Student: A phenylalanine sits on a target helix, right beside a lysine, at the site this minibinder covers. The target is a bacterial mismatch-specific DNA glycosylase.

Target sequence: MLPDLLKPNLKIVFCGTAAGSVSAKRGFYYAGPGNKFYPILHKVGLTPYQLKPNEFSKLLKFSIGLTDIVKNESGSDDSLNNSAFDVESFKEKINRYGPKIVAFNGKKAAAWALGKKGRTGKVEYGISDKKIKGAQVIVLPSTSGAANGYWDERKWIELAELFDKS

Starting binder: VPKRREDYTPEQLARYDAYLAWAARRRAAGERVPGDGPLSLAEFYEFLDNPDEGWYRRLARRRR

Modelled complex:
């Protein structure tokens, strides 16, 4: 399991569903093969250069935090028990730390956090008209290699534009 | 003890140049950059490598 990477007043907190098996085993966020997280952060200008997965704690220096909806299980989204989705604990963290933006890495996490009971067909990519504890919300295409068919950089560019304004 | 420029690898220097470009863009957008401006080469690597709370005191002492 991966600990949260959080501190007060971050500009962005990224929230995935749960740590993938490779990431949980290595102890670094988004460390699975083919994961686009670190490349896309650099490409859209959220970090000045591409960090390696073992450097993920340095994201705090760029006002970026990391968490997941599911903290006590790991694996693919389809392998997770519905009872593991602790949305209230996630919202309490957002309230406590007060980030400007919550960015969901994939629709599954967003579908739970936005009250759709994990139904990804009820969630659209992009900036949401809903907030979570005062934070702006954006739903992003997953960076996982398993999500190749959903990959679209444009929503990540929109995130970078929000980051610049906030 | 501040490191000299020749003490950095080419990769470290390239990362610092990328940081300067990034910091310039943040300031042009009206955002703050740590240390109220782009950090120097040595300050940048101290910022990355030190706990958040400690580096501000060192930076303030050096800028006085």
């Amino acid at each position: 399991m991966l600990p949260d990477l959080l501190k007060p007043n971050l500009k962005i907190v990224f929230c995935g569903t749960a740590a993938g098996s490779v990431s949980a085993k290595r102890g670094f966020y988004y460390a699975g093969p083919g994961n686009k997280f670190y490349p896309i952060l650099h490409k859209v200008g959220l970090t000045p250069y591409q960090l390696k997965p073992n450097e993920f704690s340095k994201l705090l220096k760029f006002s970026i935090g990391l968490t997941d909806i599911v903290k006590n299980e790991s694996g693919s989204d389809d392998s997770l028990n519905n009872s593991a989705f602790d949305v209230e604990s996630f919202k309490e963290k957002i309230n406590r730390y007060g980030p400007k933006i919550v960015a969901f890495n994939g629709k599954k996490a967003a579908a739970w956090a936005l009250g759709k009971k994990g139904r990804t067909g009820k969630v659209e990519y992009g900036i949401s008209d809903k907030k979570i504890k005062g934070a702006q919300v954006i739903v992003l295409p997953s960076t996982s290699g398993a999500a190749n068919g959903y990959w679209d950089e444009r929503k990540w560019i929109e995130l970078a534009e929000l980051f610049d304004k906030s | 003890v501040p490191k000299r420029r020749e003490d950095y690898t080419p990769e470290q220097l390239a990362r610092y140049d990328a940081y300067l470009a990034w910091a310039a863009r943040r300031r042009a957008a009206g955002e703050r950059v740590p240390g109220d401006g782009p950090l120097s080469l040595a300050e940048f690597y101290e910022f990355l490598d030190n706990p958040d709370e400690g580096w501000y005191r060192r930076l303030a002492r050096r800028r006085r």

What meets that ring?

Tutor: The ring is the target's Phe62, and the binder's Trp22 and Leu48 lie against it. Nearby on the target are Pro48, Tyr49 and charged residues including Glu55, Lys58, Lys61 and Asp164. Every structure and outcome here is computed, and none is measured. Each variant is built on the best design so far, the incumbent, and compared with it.

Student: What do R15L, E31R and F47L together do to affinity?

Tutor: They reduce predicted affinity sharply, leaving no reliable pose. The binder's Arg15 normally lies on target Tyr49 and pairs with Glu55, while its Phe47 rests on target Lys61. Leucines remove that charge and that ring, which may outweigh relieving the repulsion between binder Glu31 and target Asp164.

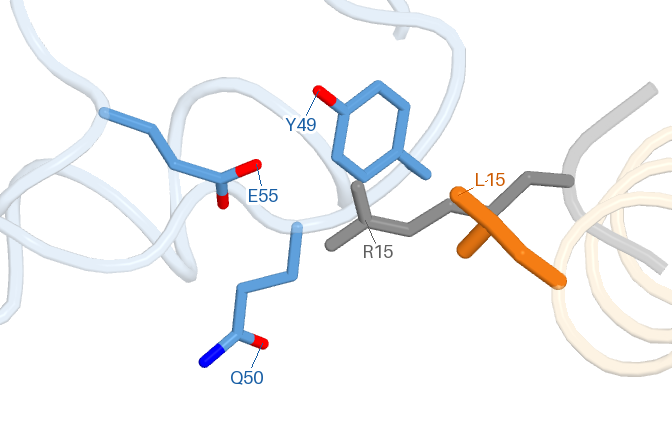
R15L beside target Tyr49, Gln50 and Glu55, with the old side chain gray, the new one orange and target residues blue. Here and below, any dashes link polar atoms that lie close in one sampled model; the text goes by what most predictions agree on, which may be fewer bonds.

Student: What would you expect from E31D, L48I and D49R?

Tutor: Expect much weaker binding, with no settled placement. D49R turns the binder's salt-bridge partner for target Lys58 into a like charge. L48I alters the shape against target Phe62, and E31D keeps an acid near target Asp164. The charge reversal is a plausible culprit, but it is not isolated.

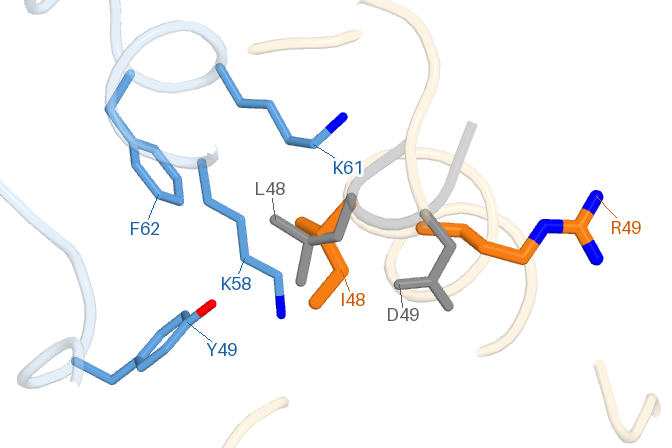
L48I and D49R near target Tyr49, Lys58, Lys61 and Phe62.

Student: Should Y56D count as a gain of binding?

Tutor: Yes, it gains predicted binding and becomes the incumbent. The binder's Tyr56, in helix 3, has no lasting target contact, and aspartate only grazes target Pro3 and Asp4. However, binder Trp55 now packs against target Leu5 and Leu60, and binder Asp52 also reaches Leu60. The benefit may come from letting these neighbours settle.

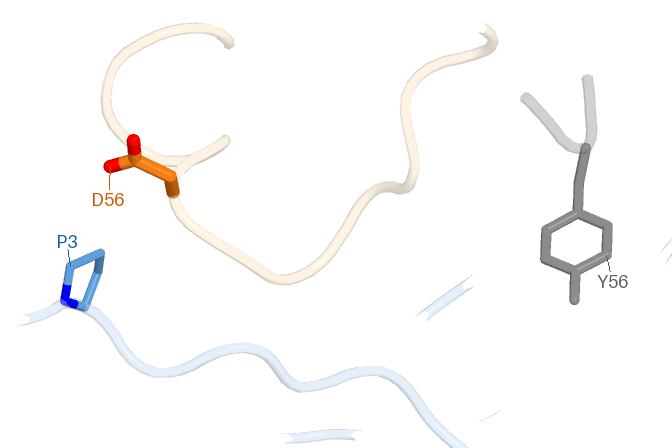
Y56D near target Pro3, with the old binder overlaid on the new pose.

Student: How do E11D and D56W affect affinity?

Tutor: Predicted affinity falls steeply. The binder's Glu11 pairs with target Lys52, and the shorter aspartate does not. Trp56 finds no steady partner, the pose moves, and binder Asp52 loses target Lys7, Leu60 and Lys61. Either lost reach or added bulk could be responsible.

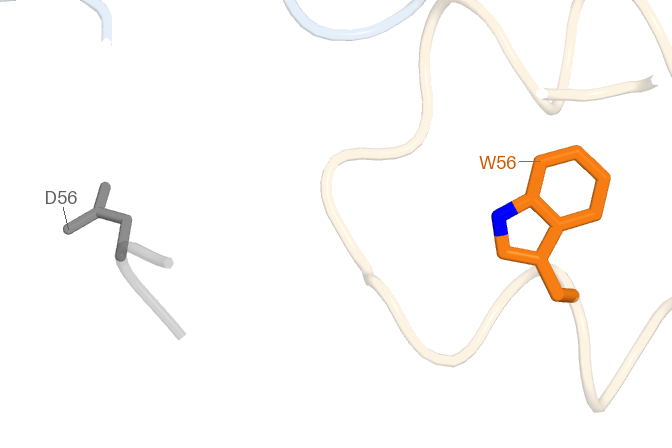
D56W, with the old binder overlaid on the new pose and no target residue close enough to draw.

Student: What should I expect from E31K, G35I and F47W?

Tutor: Expect stronger binding, probably, so this becomes the incumbent. The binder's loop residue Lys31 replaces repulsion from target Asp164 with a salt bridge. In helix 2, Trp47 keeps the backbone hydrogen bond and packing with target Lys61, and its larger ring also reaches Phe62. Binder Ile35 has no steady contact. The pose shifts, bringing binder Tyr19 onto target Pro48 while binder Phe44 draws away from target Tyr49. Both new contacts at the changed positions make chemical sense, but this variant cannot divide the credit.

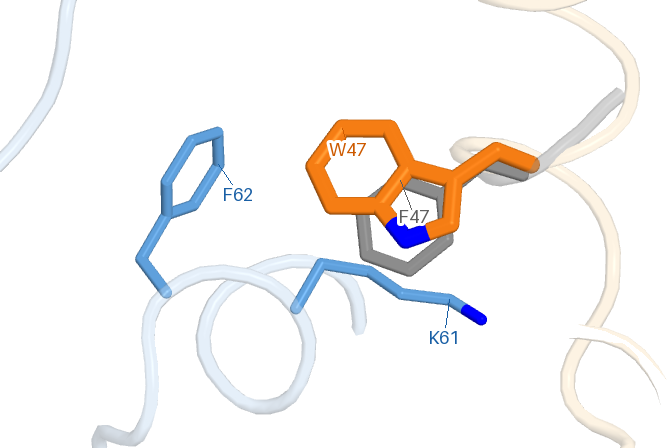
F47W beside target Lys61 and Phe62.

Student: Is W22T with W47Q and L48Y a gain-of-binding variant?

Tutor: No, it loses heavily in the prediction and has no dependable pose. The binder's Trp22 covers target Thr47, Pro48 and Phe62 and hydrogen-bonds to the Gly45 backbone. Removing both tryptophans probably strips away much of the nonpolar interface, while tyrosine adds bulk where binder Leu48 meets target Lys58.

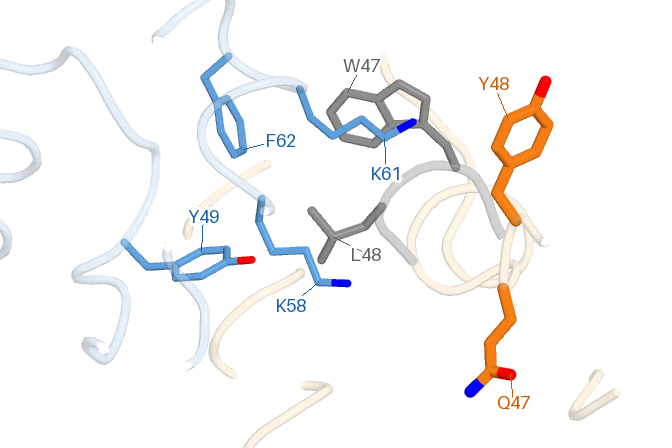
L48Y and W47Q overlaid on the earlier pose, near target Tyr49, Lys58, Lys61 and Phe62.

Student: What do R15L, D36G and D56F do to affinity?

Tutor: They greatly reduce modelled affinity, and no convincing complex forms. In the incumbent, binder Asp56 now pairs with target Lys61, and binder Arg15 still pairs with target Glu55. Neither hydrophobic replacement can make a salt bridge. Binder Asp36 has no steady contact, though glycine might loosen its loop.

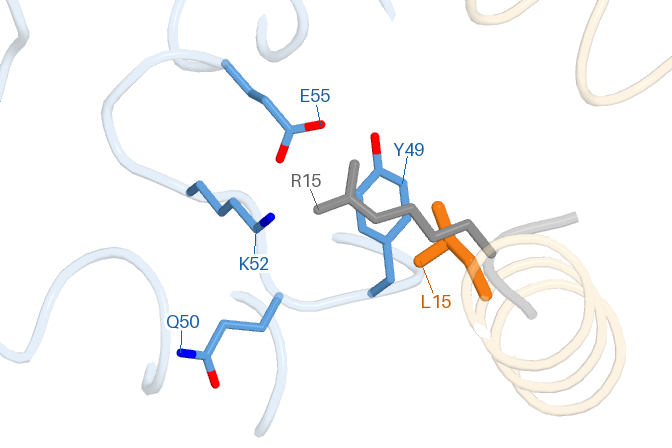
R15L near target Tyr49, Gln50, Lys52 and Glu55.

Student: What would E11D, L48K and E53R bring?

Tutor: Expect far weaker binding, with the placement uncertain. E11D shortens the binder's partner for target Lys52. L48K puts positive charge by target Lys58, and E53R does so near target Lys7. Repulsion from this lysine-rich surface is a reasonable inference.

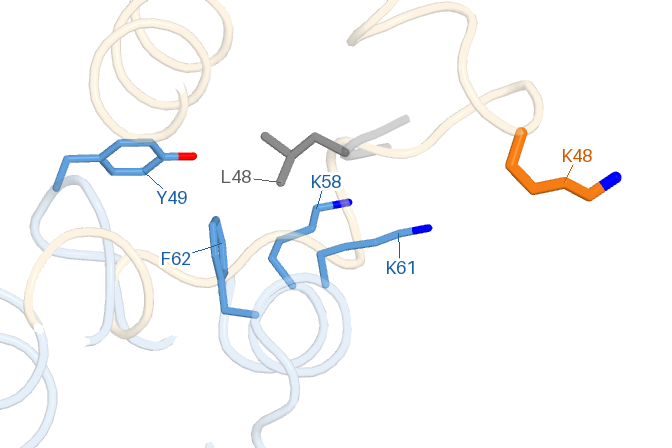
L48K overlaid on the earlier pose, near target Tyr49, Lys58, Lys61 and Phe62.

Student: Does R26S gain binding?

Tutor: No, it loses predicted binding. The binder's Arg26 reaches from helix 1 to form a salt bridge with target Asp164. Serine is short and neutral and makes no steady contact, and binder Tyr19 also leaves target Pro48. This single change suggests that the long basic side chain is useful even with binder Lys31 nearby.

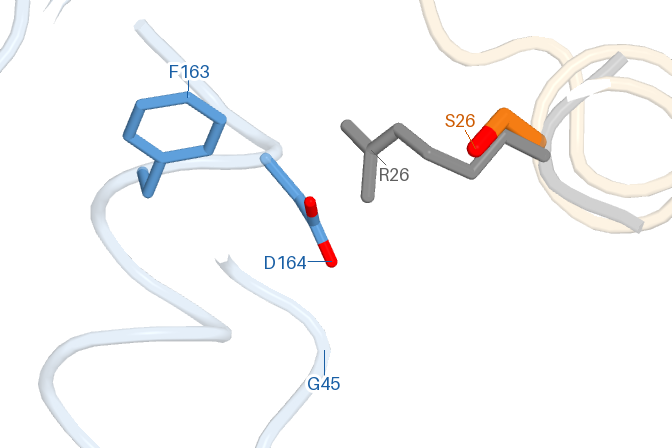
R26S near target Gly45, Phe163 and Asp164.

Student: How does affinity respond to P34W and W47N?

Tutor: The prediction is a severe drop, without a trustworthy pose. The binder's Pro34 and Trp47 both pack against target Phe62. Asparagine gives up the broad ring, while tryptophan in place of proline may crowd the site or reshape the loop.

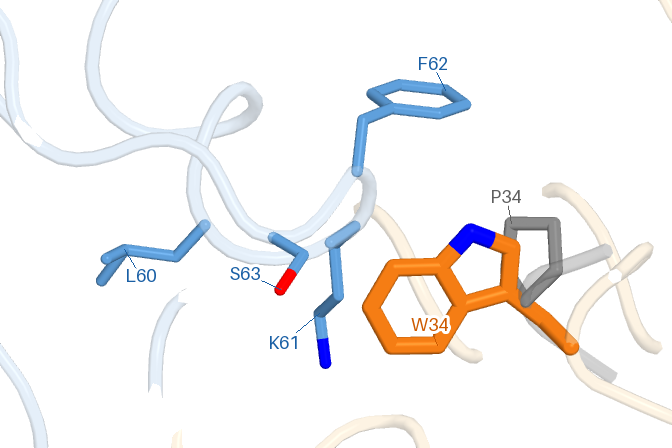
P34W overlaid on the earlier pose, near target Leu60, Lys61, Phe62 and Ser63.

Student: What would you expect with K3R, R15L and W47F?

Tutor: Expect much weaker binding. Binder Leu15 still packs on target Tyr49 but cannot pair with Glu55. Binder Phe47 keeps target Lys61 and misses Phe62. The binder's Glu11 and Ala18 also lose their partners, target Lys52 and Tyr49, while its position 3 has no steady contact either way. Retaining some packing appears insufficient, although R15L is never tested alone.

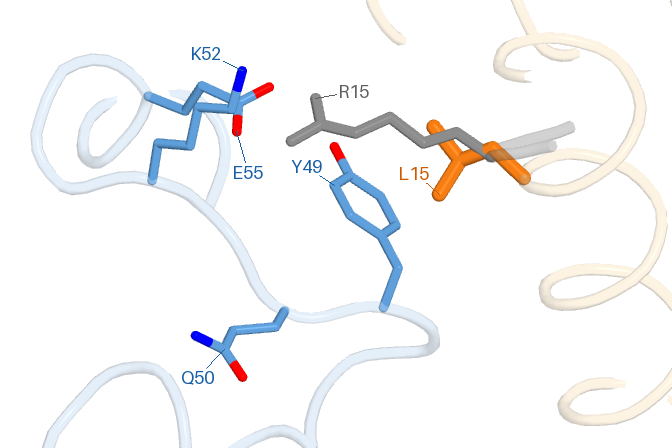
R15L alongside target Tyr49, Gln50, Lys52 and Glu55.

Student: Should Y19L be considered a gain?

Tutor: No, modelled binding is weaker. Either side chain at this helix 1 position of the binder packs against target Pro48, so the contacts do not explain the loss. A flat aromatic ring may simply fit proline better.

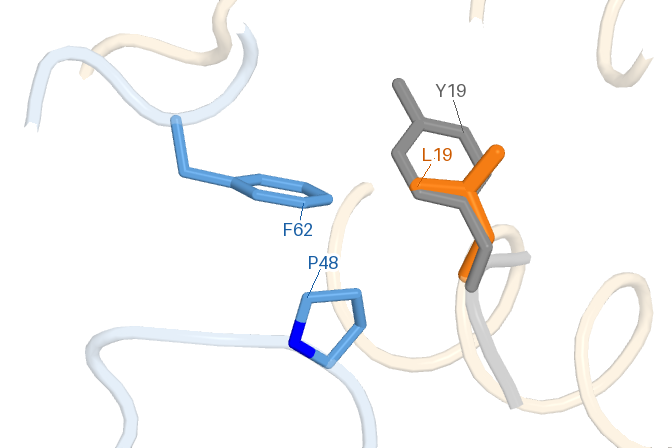
Y19L near target Pro48 and Phe62.

Student: What do W47Y and E53K do to affinity?

Tutor: They reduce it greatly in the prediction. Binder Tyr47 retains target Lys61 but loses Phe62. Binder Lys53 gains a backbone hydrogen bond to Lys61, and binder Phe44 returns to target Tyr49, yet these do not compensate. The smaller ring and the positive charge near target lysines may both cost something.

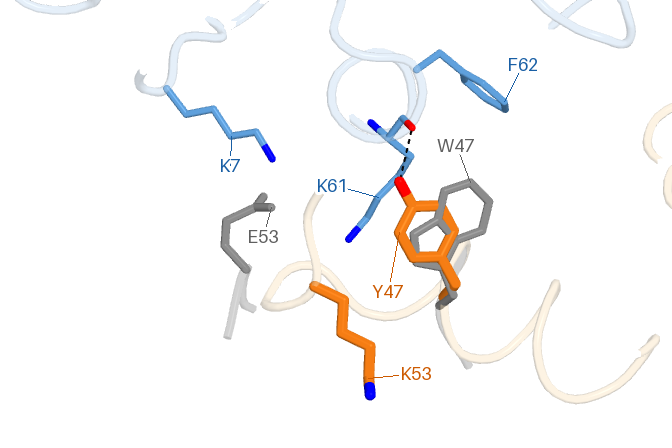
W47Y and E53K near target Lys7, Lys61 and Phe62.

Student: What should I expect from A18G?

Tutor: Expect weaker binding, likely. The methyl group of binder Ala18 packs against target Tyr49, whereas glycine only brushes Pro48. Binder Lys31 also trades its salt bridge to target Asp164 for contacts with Lys165. Losing the methyl may unsettle the fit, and glycine tends to destabilize helices.

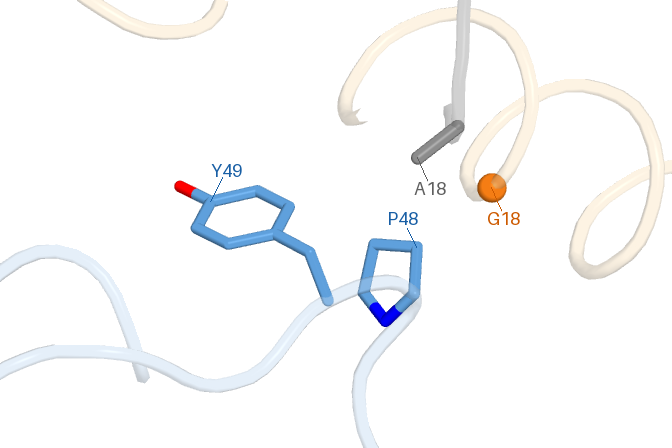
A18G beside target Pro48 and Tyr49.

Student: Is K31R with W47F a gain-of-binding variant?

Tutor: No, the computed loss is large. Binder Arg31 touches target Asp164 without forming the salt bridge, despite keeping the charge. Binder Phe47 again misses target Phe62, and so now does binder Pro34. These conservative changes seem to sacrifice both pairing geometry and ring coverage.

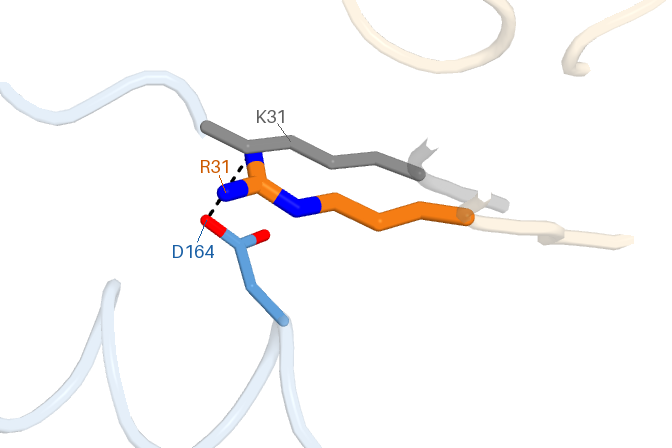
K31R beside target Asp164.

Student: What does W47Y alone do to affinity?

Tutor: It reduces predicted affinity. Binder Tyr47 still packs against target Lys61, but loses the backbone hydrogen bond and the contact with Phe62. This isolates position 47 and suggests that tryptophan's double ring helps by spanning both target residues. The loss is milder than with E53K included, pointing to an extra penalty from that charge reversal.

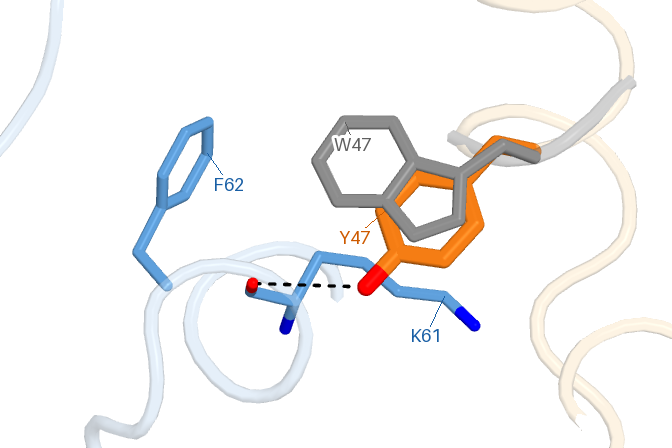
W47Y beside target Lys61 and Phe62.

Student: What would you expect from A23V and W55V?

Tutor: Expect stronger binding, probably, and both changes enter the incumbent. Binder position 23 has no steady contact before or after. Binder Trp55 no longer has one by this stage, and valine only skims target Lys61. Binder Tyr19 and Pro34 even lose their packing on target Pro48 and Phe62. The contacts leave this gain unexplained.

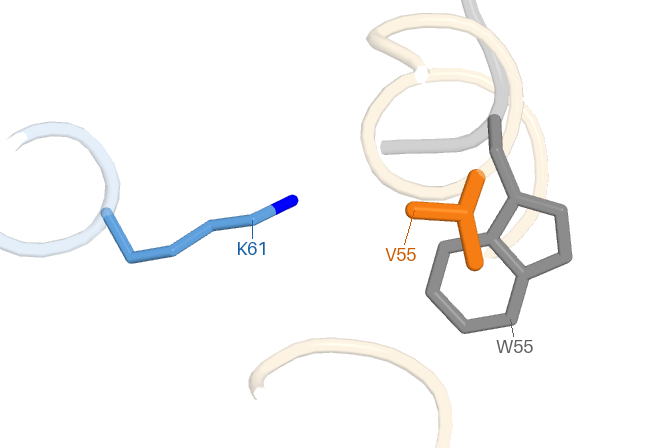
W55V near target Lys61.

Student: Does F44G gain binding?

Tutor: No, predicted binding collapses, and no reliable pose remains. The binder's Phe44 makes only glancing contact with target Tyr49, so the damage may be internal. Its ring could support the binder's fold, and glycine could weaken helix 2, which carries Trp47 and Leu48.

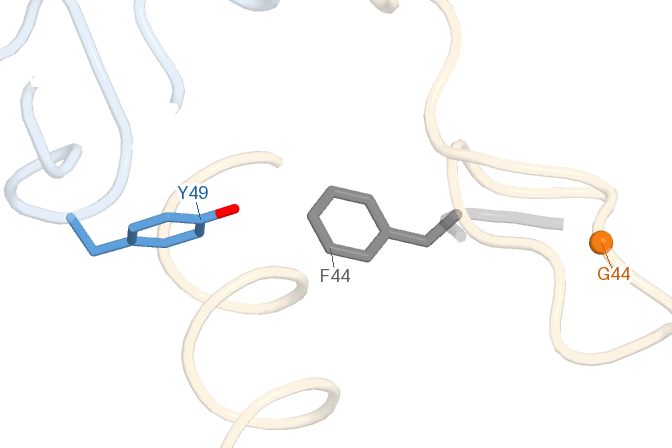
F44G overlaid on the earlier pose, near target Tyr49.

Student: Which design is best overall?

Tutor: The one carrying Y56D, E31K, G35I, F47W, A23V and W55V. It is predicted to bind far better than the start, with a confidently modelled interface.

Final binder: VPKRREDYTPEQLARYDAYLAWVARRRAAGKRVPIDGPLSLAEFYEWLDNPDEGVDRRLARRRR

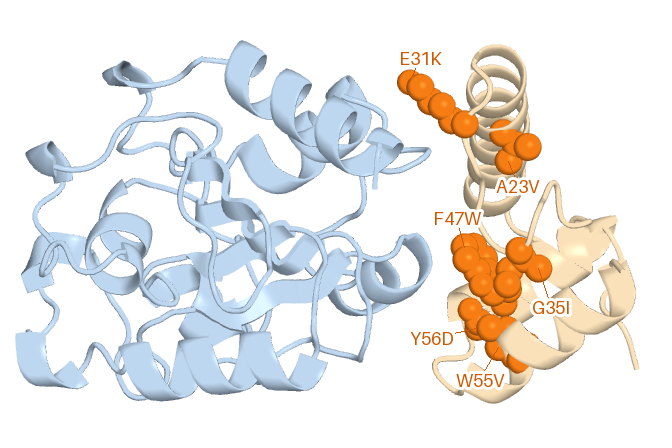
The final complex, with the target pale blue, the binder pale orange and side chains that differ from the start as orange spheres.

Student: What does this target want from a binder?

Tutor: The predictions favor broad nonpolar cover around target Phe62, supplied by binder Trp22, Trp47 and Leu48, with Trp47 also spanning target Lys61. On helix 1, they favor alanine over glycine at 18, against target Tyr49, and tyrosine over leucine at 19.

Around that patch, they favor complementary charges. Binder Arg26 and Lys31 meet target Asp164, and binder Arg15 meets target Glu55. The binder's Glu11, Asp49 and Asp56 pair with target Lys52, Lys58 and Lys61, respectively. Of these charges, only those at 26 and 56 are tested by single changes, so the others are less certain.

The predictions argue against smaller side chains at binder position 47, shortened salt-bridge partners, added positive charge facing the target's lysines, and glycine at binder positions 18 or 44, even where the side chain it replaces hardly meets the target.